An arginine projects from a helix of 4-hydroxy-4-methyl-2-oxoglutarate aldolase from Bacillales, amid a patch rich in positive charge. This patch, which also offers isoleucines, serines and glutamates, is the target site for an 85-residue helical minibinder.

Target sequence: MKEVKTADLCDEFHEELQICTLSFQSYGKKKTFSGPIATVKVKDDNILVREAISSISKGAVLVVDGEGSKNCALLGDRLAAIALKRELAGIIIYGCVRDSAELAKLDLGILAIDTMPLKSKKEGKGERDSILQFGSVEWKPRNYVYADEDGVVISPRPLA

Starting binder sequence: NEPVEIMKGALDLMELDVEEAKKATPEDIKDHEVFLKVQKRYLKEGEEVAEGLEEEDKKEMKKHIGELKKLIKEAEKEIERLKNQ

Co-folded model of the target and the binder:
Amino acid sequence: MKEVKTADLCDEFHEELQICTLSFQSYGKKKTFSGPIATVKVKDDNILVREAISSISKGAVLVVDGEGSKNCALLGDRLAAIALKRELAGIIIYGCVRDSAELAKLDLGILAIDTMPLKSKKEGKGERDSILQFGSVEWKPRNYVYADEDGVVISPRPLA
Amino acid sequence: NEPVEIMKGALDLMELDVEEAKKATPEDIKDHEVFLKVQKRYLKEGEEVAEGLEEEDKKEMKKHIGELKKLIKEAEKEIERLKNQ
């Protein structure tokens, strides 16, 4: 399988791409990943994150708009292991994770803005499958995301 | 396609929730009750979808439904234990 570099995508397809300007930290072992976008929007609550991980398609990238909150983690090692078992390509979180040492052992793409050791609430609030807005881009369900060490780009169609 | 795989995902999450409940404190009761309500919704939807599946997939789905029911009962026991502490 050919590995796709975001710089090469920009060289060839720049006018079709949205380029995310948010600075993420990489917590998973897999530094390059891509797939169709599935979306969740939450605030300090990970019930819908759990539901999405259990139900979205193999190969998808789950994009979580946690509103940039640093109040709690939306993902820990146990939930991330389930995402890997279900063969998700990655998880991108505008928010925090925990268990970073364990996340680093998982062959899964995991981007987030920071760590926070406190667990999230489980009240079930939020929204799935909406268009998200953060990082100067729109995250539309079933558009495609490509991530590597140089950045994150979004295409309305698969490029590789 | 996806109904059987969605139910397998629900099983994985319910196993995690049962593990978390065994280590939980009474402060966590409400969180587990909300999650259990979500899982019961998945169970009901799975039972409804199962009737429309081809025979082989229907059999597999019913097996997973049975497993999910068992895990839901385990979680209910743990919640009751927490309420009695």
């Amino acid at each position: 399988m050919k590995e796709v570099k975001t710089a090469d995508l920009c060289d060839e397809f720049h006018e079709e791409l949205q380029i995310c300007t948010l600075s993420f930290q990489s917590y998973g072992k897999k530094k390059t990943f891509s797939g169709p976008i599935a979306t969740v929007k939450v605030k300090d609550d990970n019930i819908l994150v759990r539901e999405a991980i259990s139900s979205i398609s193999k190969g998808a990238v789950l994009v979580v708009d946690g509103e940039g909150s640093k109040n709690c983690a939306l993902l820990g090692d146990r939930l991330a292991a389930i995402a890997l078992k279900r063969e998700l390509a990655g998880i991108i979180i505008y928010g925090c994770v925990r268990d970073s040492a364990e996340l680093a052992k998982l062959d899964l793409g995991i981007l987030a803005i920071d760590t926070m050791p406190l667990k999230s609430k489980k009240e079930g609030k939020g929204e799935r499958d909406s268009i998200l807005q953060f990082g100067s881009v729109e995250w539309k369900p079933r558009n495609y995301v490509y991530a590597d060490e140089d950045g994150v780009v979004i295409s309305p169609r698969p490029l590789a | 396609n996806e109904p059987v795989e969605i139910m397998k995902g629900a099983l994985d999450l319910m196993e995690l929730d049962v593990e978390e409940a065994k280590k939980a404190t009474p402060e966590d009761i409400k969180d587990h009750e909300v999650f259990l309500k979500v899982q019961k919704r998945y169970l009901k939807e799975g039972e409804e979808v199962a009737e429309g599946l081809e025979e082989e997939d229907k059999k597999e789905m019913k097996k997973h439904i049975g497993e999910l029911k068992k895990l839901i009962k385990e979680a209910e026991k743990e919640i009751e234990r927490l309420k009695n502490q």

Every structure and binding outcome described here comes from computational prediction rather than measurement.

At the start, the binder's first helix lays Leu13 against that arginine, target Arg50, and Leu16 against target Arg78 and Ile82, with acidic side chains around them. Its second helix meets target Ile47, Glu51 and the loop bearing Lys119 and Lys122. Each mutant is built on and compared with the current lead, the best design so far.

## Mutant 1: Arg41Met

The Arg41Met mutant is predicted to bind more weakly. Arg41, on the binder's second helix, forms a salt bridge with target Glu51. Methionine is long but uncharged, and the mutant cannot be placed reliably on the target, which suggests that the charge pair helps locate the binder. The starting design remains the current lead.

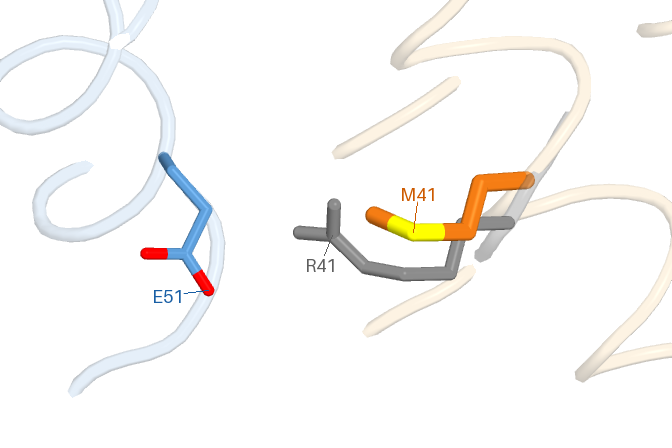
Arg41Met beside target Glu51, with the old side chain gray, the new one orange and the target blue. In every panel, a dashed line is a polar contact in that particular model; the discussion ignores those that don't recur across predictions.

## Mutant 2: Leu13Tyr

With Leu13Tyr, the modelled interface deteriorates sharply. Leucine rests against target Arg50 and Ser54, whereas the tyrosine mutant has no dependable binding orientation. The larger, rigid ring probably fits poorly between the helices, and leucine stays.

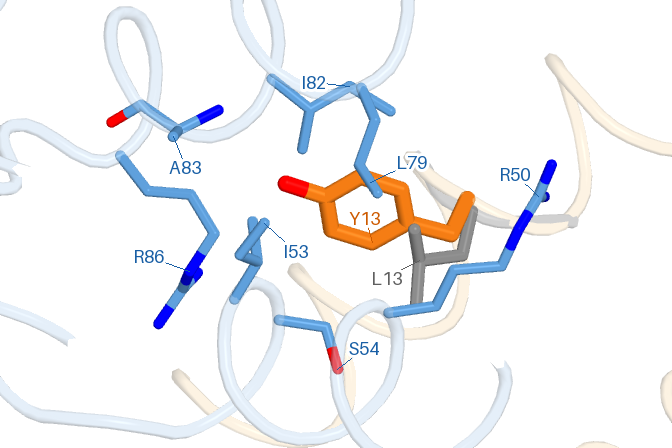
Leu13Tyr overlaid on the earlier design's pose, near target Arg50, Ser54, Leu79 and Ile82.

## Mutant 3: Glu67Val

Glu67Val leaves predicted binding essentially unchanged. The position lies on the binder's third helix, where neither side chain makes lasting contact with the target. The swap is not kept.

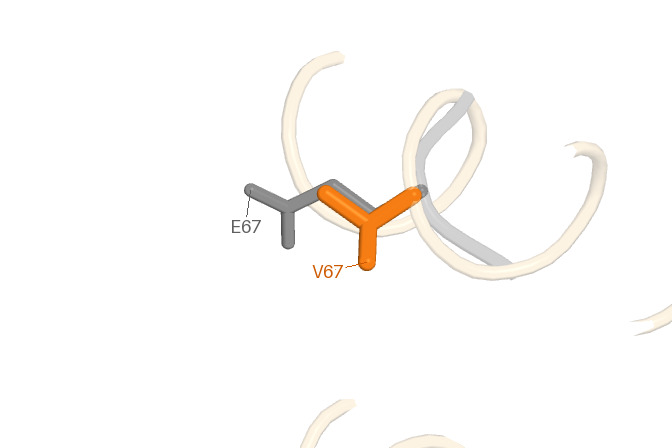
Glu67Val, with no target residue near enough to draw.

## Mutant 4: Arg41Tyr

The modelled interface deteriorates with Arg41Tyr. Tyrosine can donate a hydrogen bond but cannot replace the salt bridge to target Glu51, and the binder's placement becomes uncertain. As with methionine, the missing charge is a likely cause, and arginine is retained.

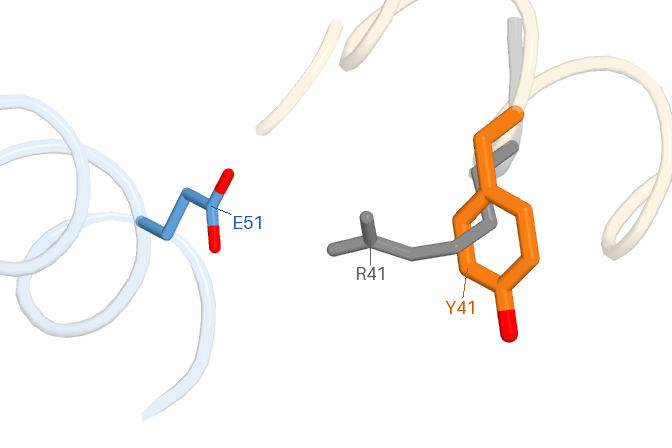
Arg41Tyr beside target Glu51.

## Mutant 5: Asp17Asn

The Asp17Asn mutant is predicted to bind much more tightly. On the first helix, aspartate has no stable partner, but its neutral amide counterpart hydrogen-bonds to target Arg50. Evidently an opposite charge alone does not ensure a contact.

Packing shifts elsewhere may contribute: binder Val34 trades target Glu123 for Ile47, binder Phe35 gains target Lys122, and binder Asp12 leaves target Ile82. This mutant becomes the current lead.

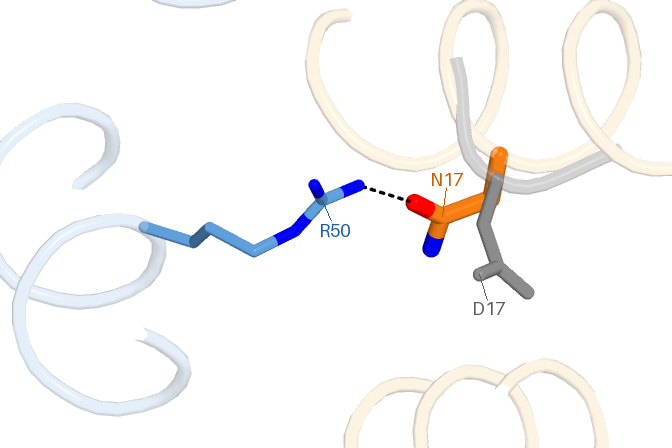
Asp17Asn beside target Arg50.

## Mutant 6: Ile6Lys/Lys23Glu

With Ile6Lys/Lys23Glu, the modelled interface improves. Both swaps lie on the first helix. Ile6 only grazes target Ser54 and Ser55, and its replacement finds no consistent partner. Lys23 puts a positive charge near target Arg78, whereas glutamate forms a salt bridge with it. Turning repulsion into attraction is a plausible benefit, although this pair alone cannot apportion credit. Both swaps are carried forward.

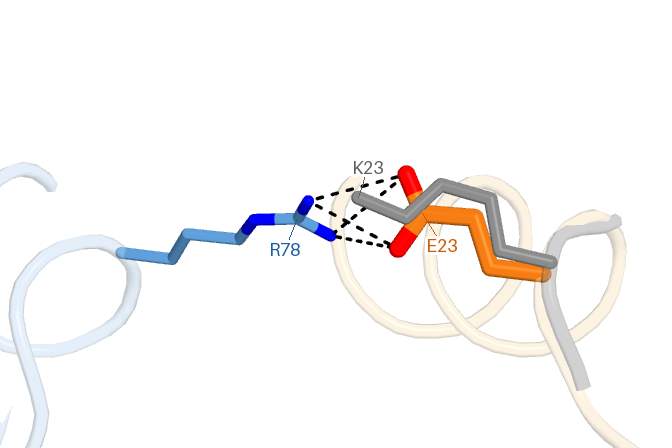
Lys23Glu beside target Arg78.

## Mutant 7: Glu20Asp

Glu20Asp is predicted to bind far more weakly. Shortening this first-helix side chain by one methylene moves its salt bridge from target Arg50 to Arg78, which binder Glu19 now also engages. Since the charge is unchanged, the cost may lie in altered geometry or in aspartate's poorer tendency to form helices. Glutamate stays.

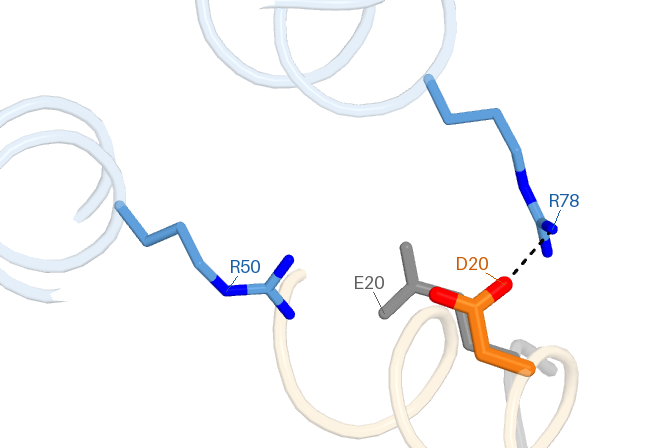
Glu20Asp with target Arg50 and Arg78.

## Mutant 8: Glu23Lys/Asp28Met

The modelled interface deteriorates greatly with Glu23Lys/Asp28Met. Binder position 23 again confronts target Arg78 with a like charge, while methionine on the second helix gives up the salt bridge from Asp28 to target Lys119. Either loss of an acid could be responsible, and neither swap is kept.

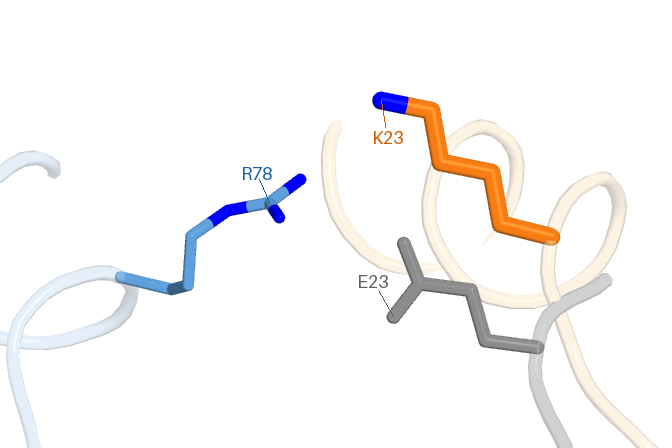
Glu23Lys beside target Arg78.

## Mutant 9: Leu13Val/Arg41Asn

Leu13Val/Arg41Asn is predicted to bind much more weakly. The shorter valine keeps target Ser54 but touches Ile82 in place of Arg50. Asparagine loses the salt bridge to target Glu51, and binder Tyr42 also comes away from that residue. Both helices may be less well seated, but the effects cannot be separated. The current lead stands.

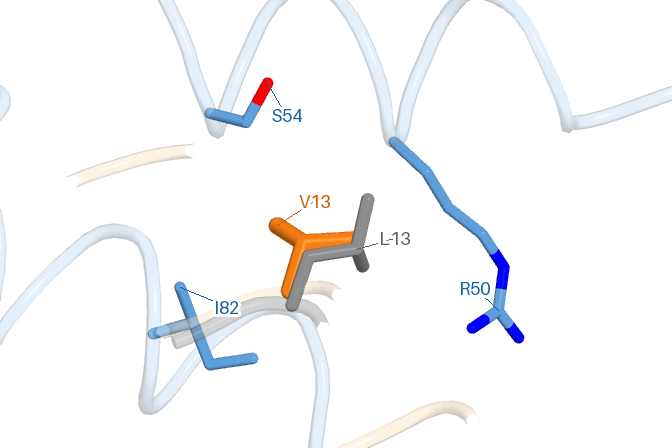
Leu13Val among target Arg50, Ser54 and Ile82.

## Mutant 10: Glu20Tyr/Phe35Tyr

Predicted binding holds about level with Glu20Tyr/Phe35Tyr. Binder position 20 exchanges its salt bridge to target Arg50 for packing against Arg78, which also pairs with binder Glu19. On the second helix, Tyr35 preserves phenylalanine's contacts with target Ile47, Arg50 and Lys122. The Glu20 bridge thus seems replaceable in this setting, so its loss alone is unlikely to explain Glu20Asp. Neither tyrosine is adopted.

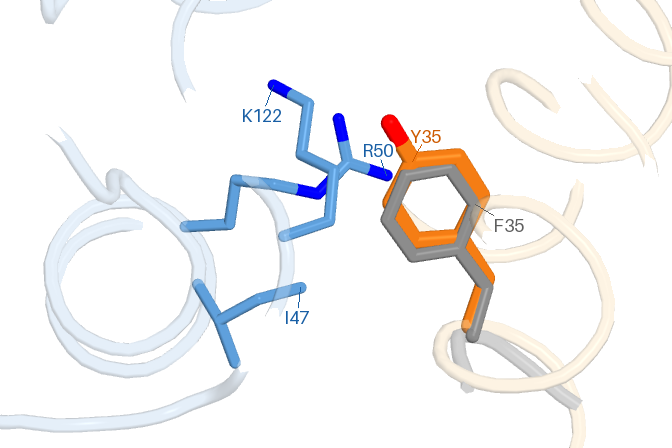
Phe35Tyr with target Ile47, Arg50 and Lys122.

## Mutant 11: Glu23Val

With Glu23Val, the binder is predicted to bind more weakly. Valine forfeits the salt bridge to target Arg78 and makes no lasting contact in return. Because it introduces no repelling charge, the result suggests that glutamate's attraction has value of its own. Glu23 remains.

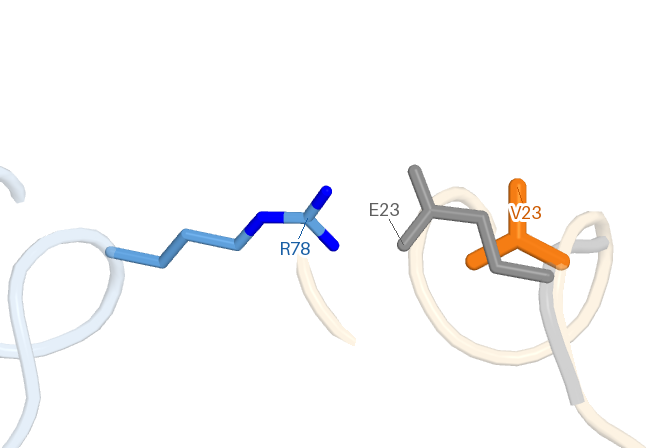
Glu23Val beside target Arg78.

## Mutant 12: Phe35Ser

Phe35Ser makes little difference to predicted binding. Phenylalanine lies against target Ile47, Arg50 and Lys122, while the small serine merely brushes Ile47 and Lys122. The ring apparently contributes less than its contacts suggest. The current lead is unchanged.

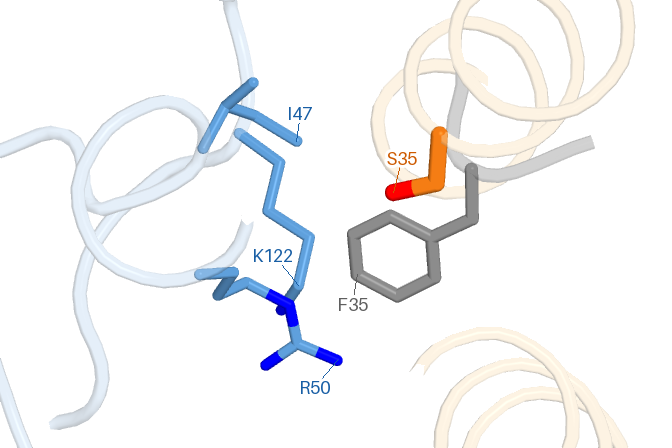
Phe35Ser with target Ile47, Arg50 and Lys122.

## Mutant 13: Tyr42Gln

The modelled interface improves with Tyr42Gln. On the second helix, tyrosine leans on target Glu51, whereas glutamine hydrogen-bonds to target Ser54. A flexible amide probably suits this polar surface better than a bulky ring does. Gln42 joins the current lead.

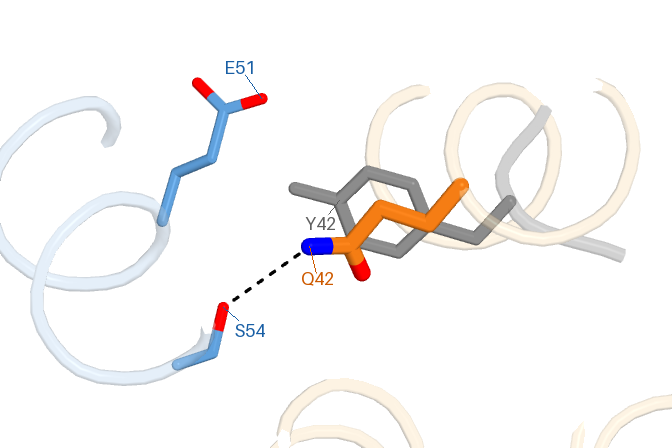
Tyr42Gln with target Glu51 and Ser54.

## Mutant 14: Leu13Glu/Arg41Tyr

The Leu13Glu/Arg41Tyr mutant is predicted to bind far more weakly. A charge replaces the hydrocarbon lying against target Arg50 and Ser54, and target Glu51 loses its positive partner. No trustworthy arrangement of the complex emerges. Arg41Tyr is already unfavorable alone in an earlier background, so the glutamate's share is uncertain. Both swaps are dropped.

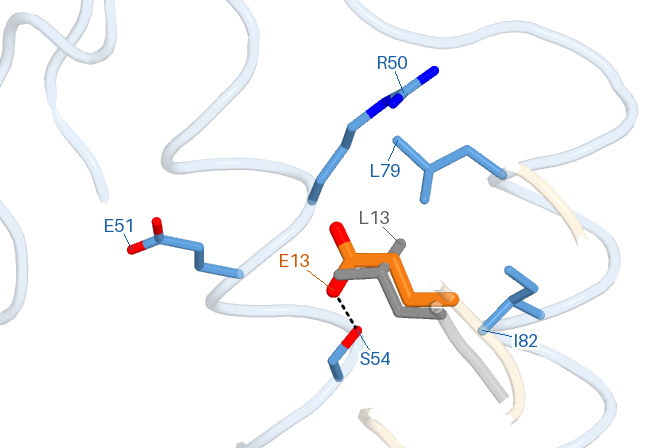
Leu13Glu among target Arg50, Glu51, Ser54, Leu79 and Ile82.

## Mutant 15: Asp12Lys

With Asp12Lys, the modelled interface deteriorates severely. Asp12, on the binder's first helix, both lies along target Lys85 and forms a salt bridge with it. Reversing the charge leaves the binder without a well-defined position, plausibly through repulsion from target Lys85 and its neighbor Arg86. Aspartate stays.

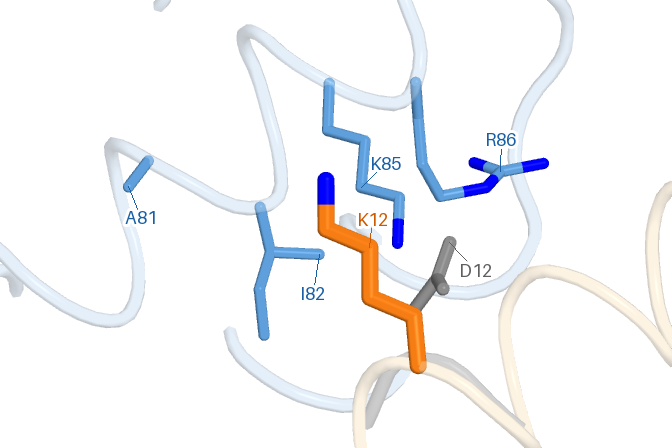
Asp12Lys overlaid on the earlier design's pose, near target Ala81, Ile82, Lys85 and Arg86.

## Mutant 16: Lys6Ser/Leu16Val

Lys6Ser/Leu16Val is predicted to bind much more weakly. Either side chain at binder position 6 just skims target Ser54 and Ser55. Valine, like leucine, meets target Arg78 and Ile82, and binder Glu20 even gains packing and a salt bridge with that arginine. These contacts do not explain the result. Valine's shorter reach or lower helix propensity may matter, but neither swap is tested alone, and neither is kept.

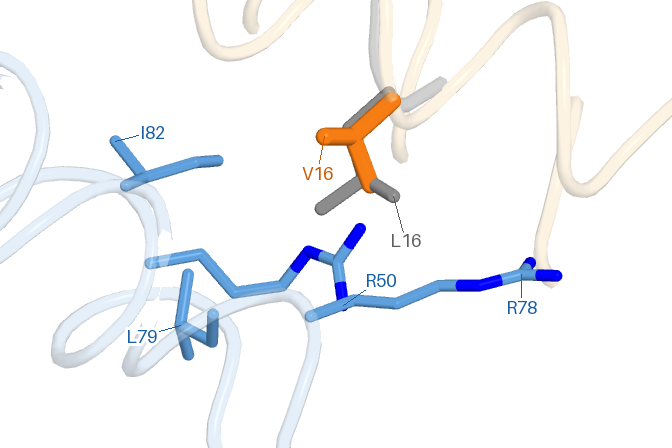
Leu16Val among target Arg50, Arg78, Leu79 and Ile82.

## Mutant 17: Phe35Lys

Phe35Lys is predicted to bind more tightly. Lysine gives up the ring's contact with target Ile47 but still lies against Arg50 and Lys122, bringing a like charge close to the arginine. Its methylene chain can supply packing, yet the contacts offer no clear reason for the gain. This mutant becomes the current lead.

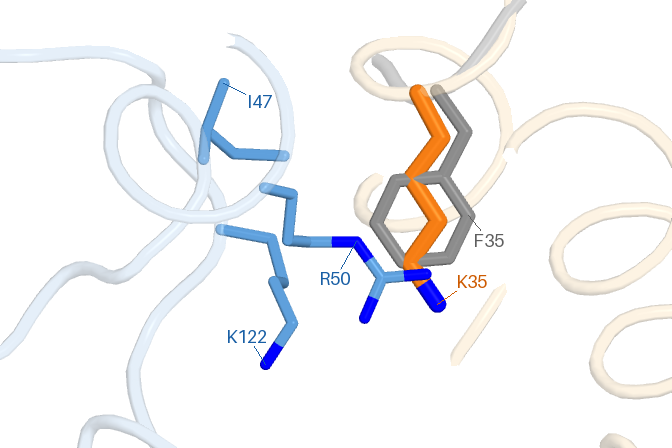
Phe35Lys with target Ile47, Arg50 and Lys122.

## Mutant 18: Asp31Ala

With Asp31Ala, predicted binding stays about the same. Both side chains touch target Lys122 from the second helix, suggesting that the carboxylate is dispensable. A new hydrogen bond between binder Glu2 and target Ser57 brings no evident net benefit, and the swap is not adopted.

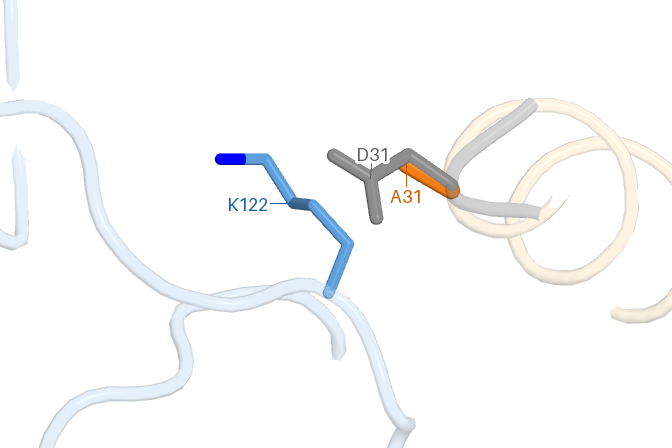
Asp31Ala beside target Lys122.

## What the predictions favor

The best design overall is mutant 17, which carries Ile6Lys/Asp17Asn/Lys23Glu/Phe35Lys/Tyr42Gln. Its interface is modelled with confidence, and it is predicted to bind much more tightly than the starting binder.

Final binder sequence: NEPVEKMKGALDLMELNVEEAKEATPEDIKDHEVKLKVQKRQLKEGEEVAEGLEEEDKKEMKKHIGELKKLIKEAEKEIERLKNQ

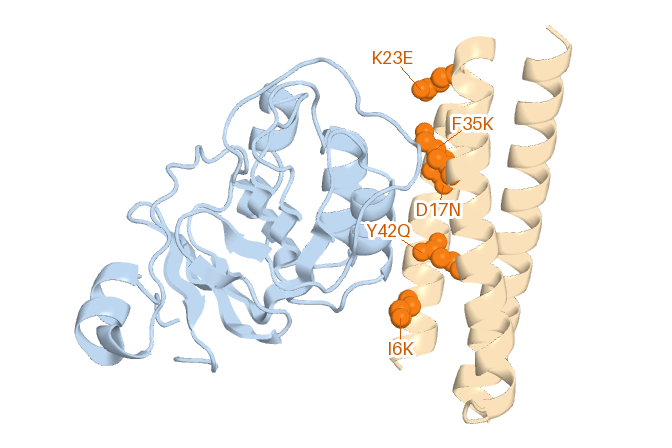
The final complex, with the target pale blue, the binder pale orange and the side chains that differ from the start as orange spheres.

On the binder's first helix, the predictions favor a small hydrophobic center with polar partners around it. Leu13 covers target Arg50 and Ser54, and Leu16 covers target Arg78 and Ile82. A neutral amide at position 17 hydrogen-bonds to target Arg50, while acids at 12 and 23 pair with target Lys85 and Arg78, respectively. Binder Glu19 and Glu20 add bridges to the same arginines.

On the second helix, they favor arginine at 41 for target Glu51 and glutamine at 42 for target Ser54. Binder Asp28 pairs with target Lys119, though its separate value is untested. Position 35 needs no aromatic ring and does best with lysine among the residues tried, while position 31 tolerates alanine.

The changes to avoid, according to the predictions, are lysine at binder position 12, tyrosine at 13, aspartate at 17 or 20, loss of the acid at 23 and an uncharged side chain at 41. Replacing either leucine with valine, or Leu13 with glutamate, also looks risky, although that evidence comes only from paired swaps.